# A helical minibinder against FlgN

The starting design is a 70-residue minibinder whose first helix lies along the helices of its target, the flagellar protein FlgN from Bdellovibrionales. Its second and third helices add contacts on either side.

Target sequence: MGNQDLYEELLQSLEGLVKVYRSVLRVVRQEKEILISADLDELNENNRAKERMLHEVKKREEERLAIVQRILQQEGLPPEKNRLLDLATHFGGERGERLRNYHSVLELLVKRVKKLNLQNESLVQAALHRITGAMEALRDTLKEKNTYQKKGGMAQAPTASGHFVSREA

Starting design: MAREIKKILLKKYYLQAVNNFPGDLAEGKKTPEEARKDFLKRKKEIFEKFKDMEEEDFKELDELTKDYDE

All structures here are computed, and each change in binding is a prediction rather than a measurement. Every mutant is made from, and compared with, the parent sequence, meaning the best design so far. Mutations are always in the binder.

## The first helix and its neighbour

Problem: What does L15R do to the starting design?

Solution: The predicted effect is negative. Binder Leu15 lies against target Asn47, Lys50, Glu51 and Leu54, whereas the arginine mutant finds no reliable placement. This patch probably suits a compact hydrocarbon better than a long, charged side chain.

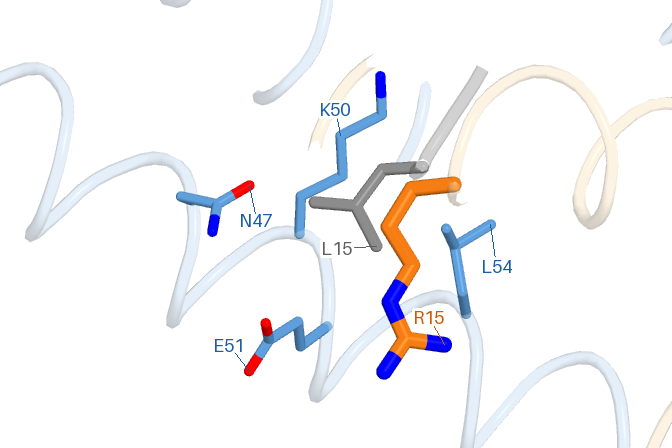
L15R beside target Asn47, Lys50, Glu51 and Leu54, with the old side chain gray, the new one orange and target residues blue. Each close-up shows one of several predicted models, with close polar atoms joined by dashes; some don't hold up in repeat predictions, and the text doesn't count them.

Problem: How does F50M+D52H fare?

Solution: This pair has a negative predicted effect. Binder Phe50 rests on target Leu128, while binder Asp52, in a loop, makes no lasting contact. The mutant cannot be placed with confidence, and the two mutations cannot be judged separately.

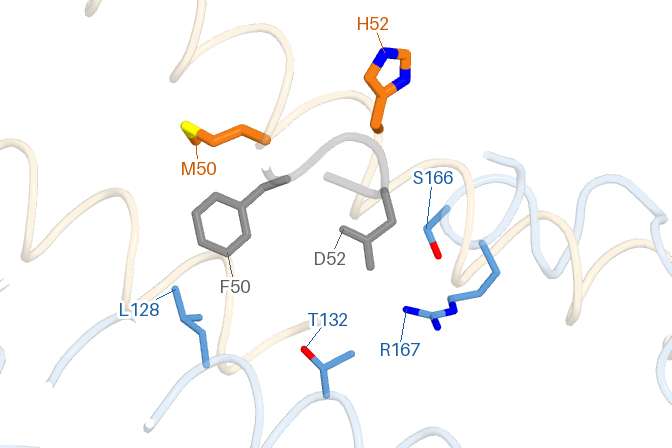
F50M+D52H laid onto the parent's pose, near target Leu128 and Thr132.

Problem: What follows from K12L+N19D?

Solution: The predicted effect is strongly positive, and this mutant becomes the parent sequence. Binder Lys12 has a salt bridge to target Glu31 and hydrogen bonds to Asn46 and Asn47. Leucine gives these up, stays against target Glu31, Leu43 and Val124, and reaches Leu35. Binder Asp19 keeps asparagine's contact with target Leu54 and adds a hydrogen bond to Asn117. Avoiding the cost of burying a lysine may help, but either mutation could supply the gain.

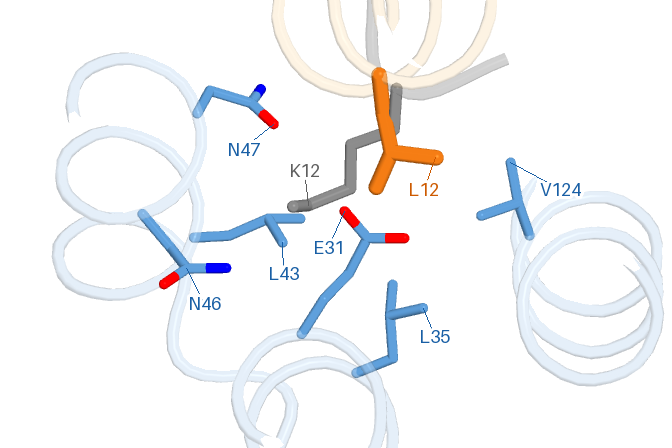
K12L among target Glu31, Leu35, Leu43, Asn46, Asn47 and Val124.

Problem: What happens with R42Y+F50H?

Solution: Together they have a large negative predicted effect, and no dependable complex emerges. Tyrosine cannot reproduce binder Arg42's salt bridge to target Glu121, and histidine is a more polar partner than phenylalanine for target Leu128. Either loss could matter.

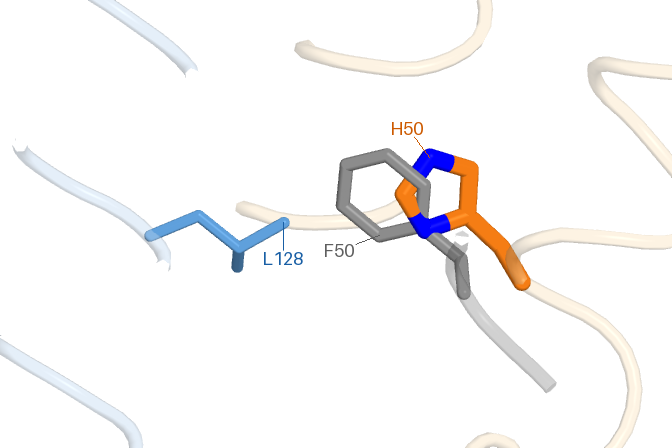
F50H laid onto the parent's pose, beside target Leu128.

## Along the first helix

Problem: How does I8T+Q16A compare with the parent sequence?

Solution: It comes out negative in the prediction. Binder Thr8 keeps isoleucine's contact with target Leu43, touches Leu40 and forms a hydrogen bond to Asn44. Binder Ala16 still touches target Asn117 but loses glutamine's hydrogen bond to that residue's backbone. The new polar contact may not repay the lost bond and hydrophobic bulk.

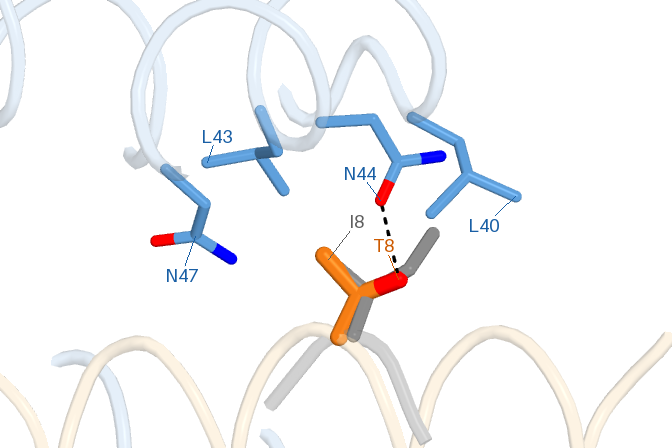
I8T with target Leu40, Leu43, Asn44 and Asn47.

Problem: What is the effect of E4Q?

Solution: The predicted effect is about neutral, so the parent sequence stays. Neither glutamate nor glutamine at binder position 4 contacts the target consistently, which probably explains why the charge matters little.

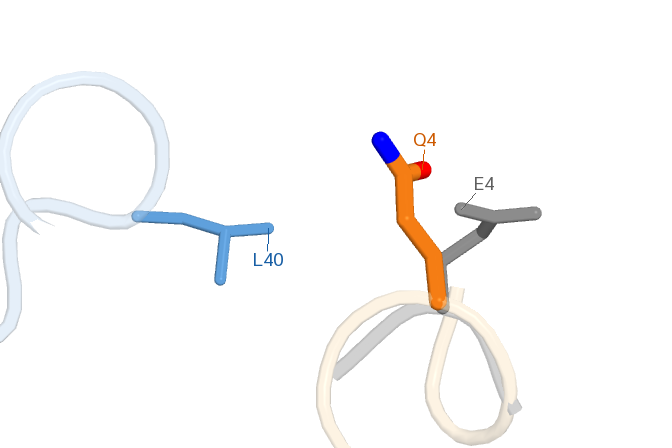
E4Q near target Leu40.

Problem: What does L12F do?

Solution: The prediction is positive, and Phe12 joins the parent sequence. Like leucine, the ring touches target Glu31 and Val124, but it exchanges Leu35 and Leu43 for Asn120 and Glu121. Its broad face may fill the space between the target's helices better. Elsewhere, binder Glu27 gains a salt bridge to target Arg64.

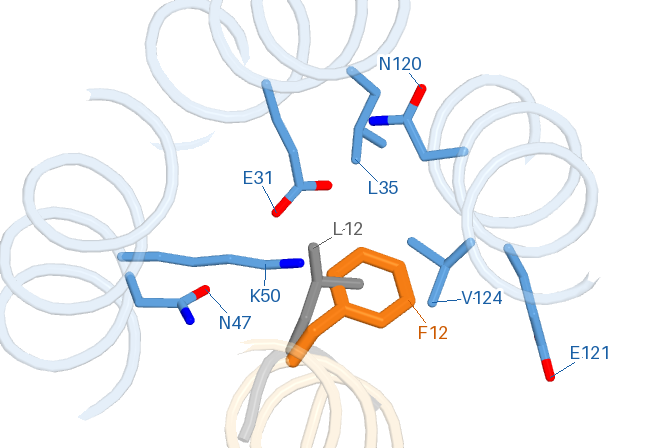
L12F amid target Glu31, Leu35, Asn120, Glu121 and Val124.

Problem: Where does N20Q+G23R lead?

Solution: Its predicted effect is strongly negative. Binder Asn20 leans on target Lys114, and binder Gly23 only grazes target Tyr21 and Glu61. With both enlarged, the binder's position becomes uncertain. Crowding is plausible, especially where glycine gives way to arginine, though neither mutation is tested alone.

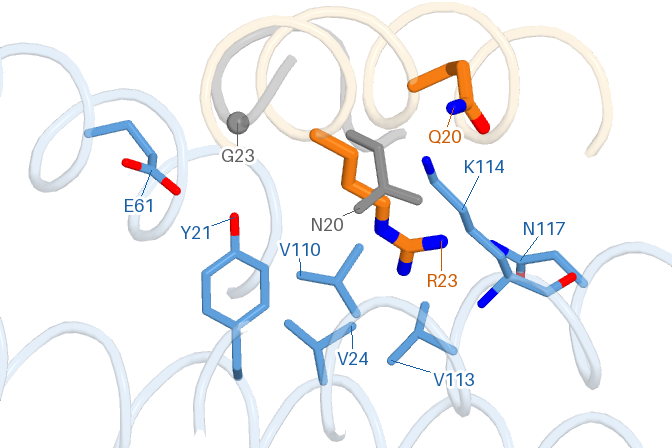
N20Q+G23R laid onto the parent's pose, near target Tyr21, Glu61, Lys114 and Asn117.

Problem: How does Y13F turn out?

Solution: Removing this hydroxyl has a negative predicted effect. Binder Phe13 retains tyrosine's contacts with target Glu121 and Val124 and adds Gln125, so the local contacts do not explain the result. The hydroxyl may simply suit these partly polar surroundings.

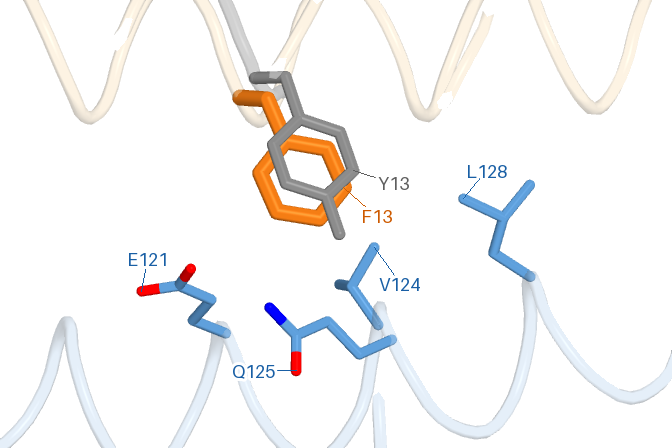
Y13F next to target Glu121, Val124, Gln125 and Leu128.

Problem: What comes of F12V?

Solution: The effect on predicted binding is negative. Binder Val12 touches target Leu43 and Val124 but loses the ring's contacts with Glu31, Asn120 and Glu121. Valine seems too short to span the site, so hydrophobicity alone is probably not enough.

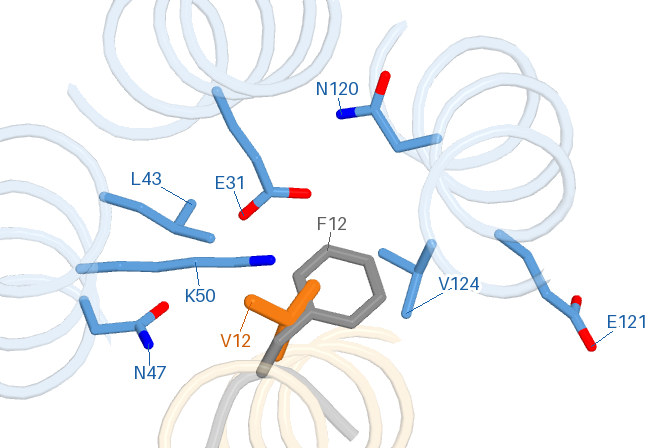
F12V with target Glu31, Leu43, Asn120, Glu121 and Val124.

Problem: What does L25A change?

Solution: The predicted effect is large and negative. Neither side chain at binder position 25 holds a stable target contact, so direct packing offers no explanation. However, binder Pro22 loses target Lys58 and Glu61, and binder Lys29 loses its salt bridge to target Glu107. Leucine may help shape this end of the helix.

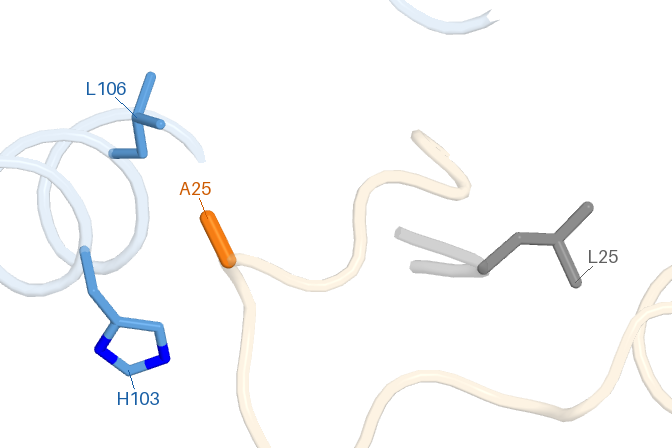
L25A near target His103 and Leu106, with the old binder laid onto the new pose.

## The flanking helices and the central face

Problem: How does F50N fare?

Solution: This mutation is strongly negative in the prediction. Asparagine loses phenylalanine's contact with target Leu128, and binder Ala2, Ile5 and Lys6 part from target Met135, Ile131 and Leu128, respectively. This suggests that the ring both covers a hydrophobic patch and braces the start of the first helix.

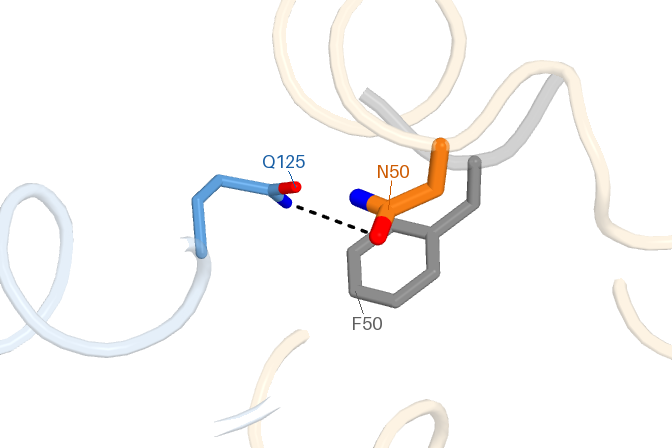
F50N near target Gln125, with the old binder laid onto the new pose.

Problem: What happens with Y68M?

Solution: A negative effect is predicted. Binder Tyr68, in the third helix, lies against target Lys58, which methionine hardly reaches. A flat ring probably offers lysine's long side chain a better surface.

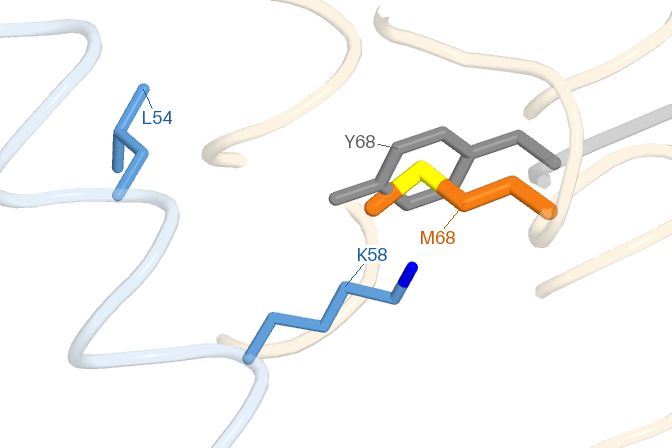
Y68M beside target Leu54 and Lys58.

Problem: What is the outcome of I5V+F12M?

Solution: The predicted effect is negative, and the binder shifts on the target. Binder Val5 keeps isoleucine's partners, target Leu40 and Ile131. Binder Met12 trades target Asn120 and Glu121 for Leu35 and Leu43, resembling the earlier leucine. Losing the ring may be responsible, but the smaller valine could also contribute.

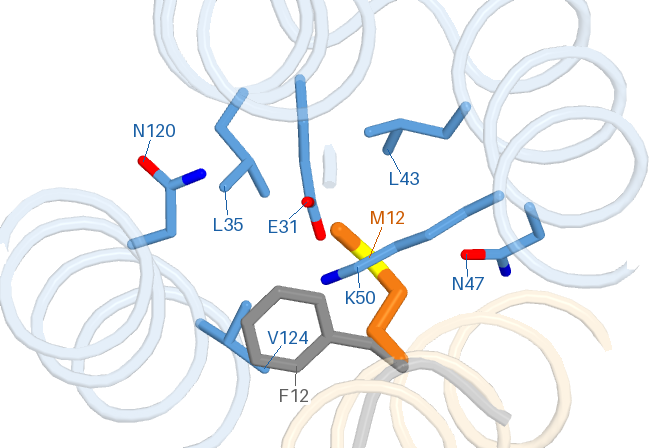
F12M among target Glu31, Leu35, Leu43, Asn120 and Val124.

Problem: How does D19K+F50Y compare?

Solution: The pair yields a strongly negative prediction and no trustworthy binding arrangement. Binder Asp19 touches target Leu54 and hydrogen-bonds to Asn117; lysine reverses its charge near target Lys114. Tyrosine at binder position 50 adds a hydroxyl to the ring that meets target Leu128. Either could be disruptive.

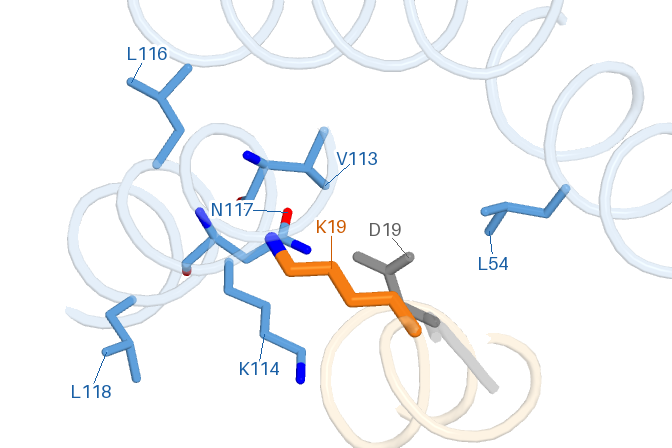
D19K laid onto the parent's pose, near target Leu54, Lys114 and Asn117.

Problem: What does R42N do?

Solution: Its predicted effect is negative and large. Short, uncharged asparagine loses the salt bridge to target Glu121. The binder shifts, and its Ala2, Ile5 and Lys6 again let go of target Met135, Ile131 and Leu128. Binder Arg42 therefore appears to help set the orientation of the whole binder.

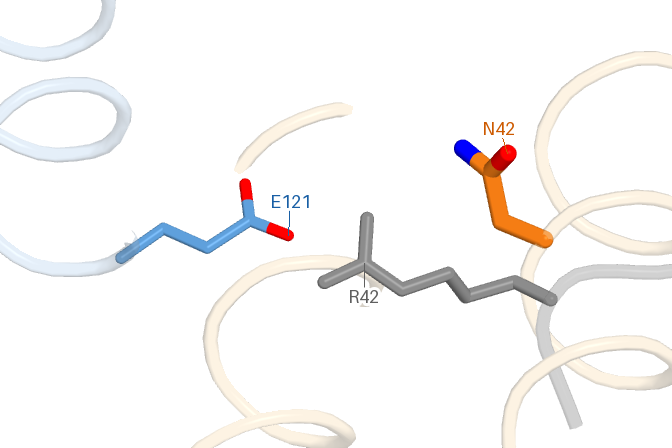
R42N opposite target Glu121.

Problem: What follows from L9R?

Solution: The prediction is sharply negative. Binder Leu9 nestles against target Val124 and Leu128, while the arginine mutant has no well-defined position on the target. Burying a charge against these nonpolar side chains is probably too costly.

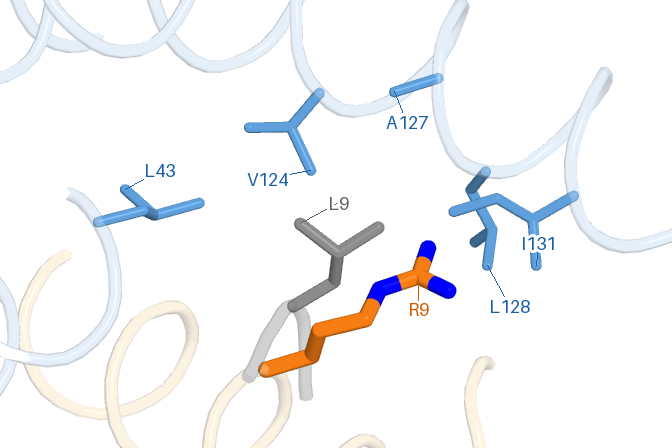
L9R laid onto the parent's pose, among target Leu43, Val124, Ala127, Leu128 and Ile131.

## The first helix's far end and the hydrophobic contacts

Problem: How does P22Y turn out?

Solution: The predicted effect is positive, so Tyr22 is carried into the parent sequence. Binder Pro22 touches target Lys58 and Glu61. Tyrosine contacts Val57 and Lys58 and makes a backbone hydrogen bond to target Tyr21. Nearby, binder Asn20 gains a hydrogen bond to target Asn117, although binder Glu27 loses its bridge to target Arg64. The larger surface and the removal of proline from a helix may both help.

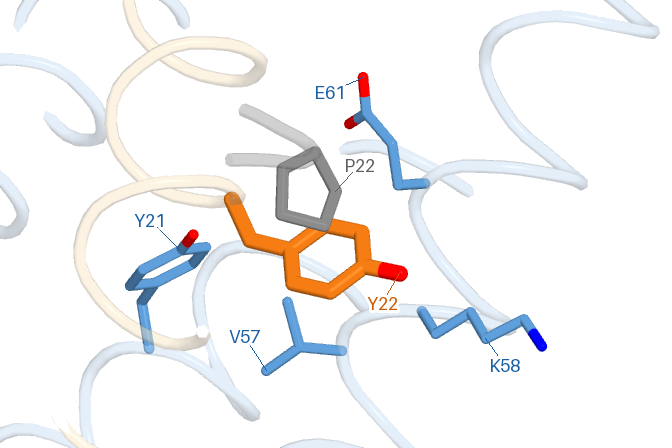
P22Y with target Tyr21, Val57, Lys58 and Glu61.

Problem: What is the effect of F12L+F50L?

Solution: It is predicted to be negative. Binder Leu12 exchanges target Asn120 and Glu121 for Leu35 and Asn47. Binder Leu50 still touches target Leu128, but neighbouring binder Lys49 no longer does. The result agrees with the earlier preference for phenylalanine at position 12, leaving the share of F50L unknown.

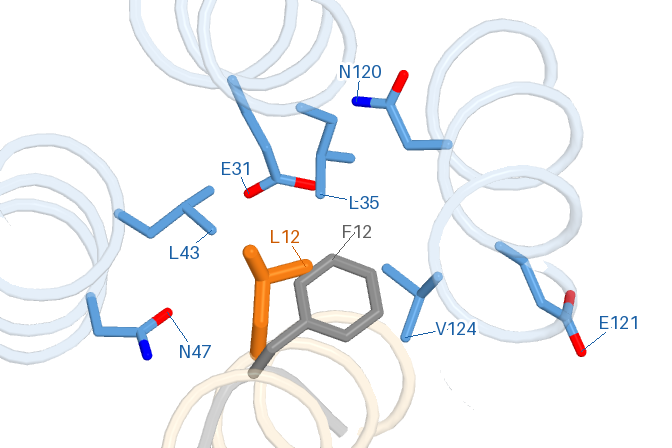
F12L amid target Glu31, Leu35, Asn47, Asn120, Glu121 and Val124.

## The whole interface

The best design carries K12F+N19D+P22Y. Its predicted binding is far better than that of the starting design, and its interface is modelled with confidence.

Final design: MAREIKKILLKFYYLQAVDNFYGDLAEGKKTPEEARKDFLKRKKEIFEKFKDMEEEDFKELDELTKDYDE

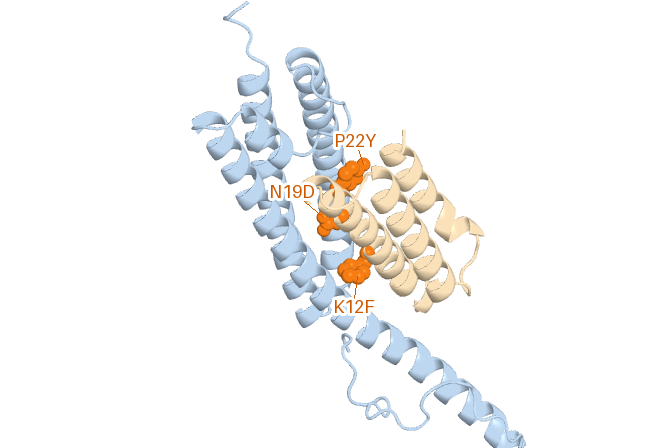
The final complex, with the target pale blue, the binder pale orange and side chains that differ from the start as orange spheres.

Against FlgN, the predictions favor a long helix with a largely hydrophobic face. Binder Leu9 meets target Val124 and Leu128, and binder Leu15 lies by target Leu54. At binder position 12, phenylalanine is the best residue tried, reaching from target Glu31 to Asn120, Glu121 and Val124. Tyrosine is favored at binder position 13, beside target Glu121, and at position 22, against target Val57 and Lys58.

From the second helix, the predictions favor binder Phe50 on target Leu128 and binder Arg42 paired with target Glu121. Binder Gln16, Asp19 and Asn20 supply hydrogen bonds to target Asn117, though none is tested alone. Binder Leu25 and Tyr68 are also worth keeping, while position 4 accepts glutamate or glutamine.

The predictions argue against arginine at binder positions 9 and 15, a small residue at 12 or 25, asparagine at 42 or 50, and enlarging positions 20 and 23 together.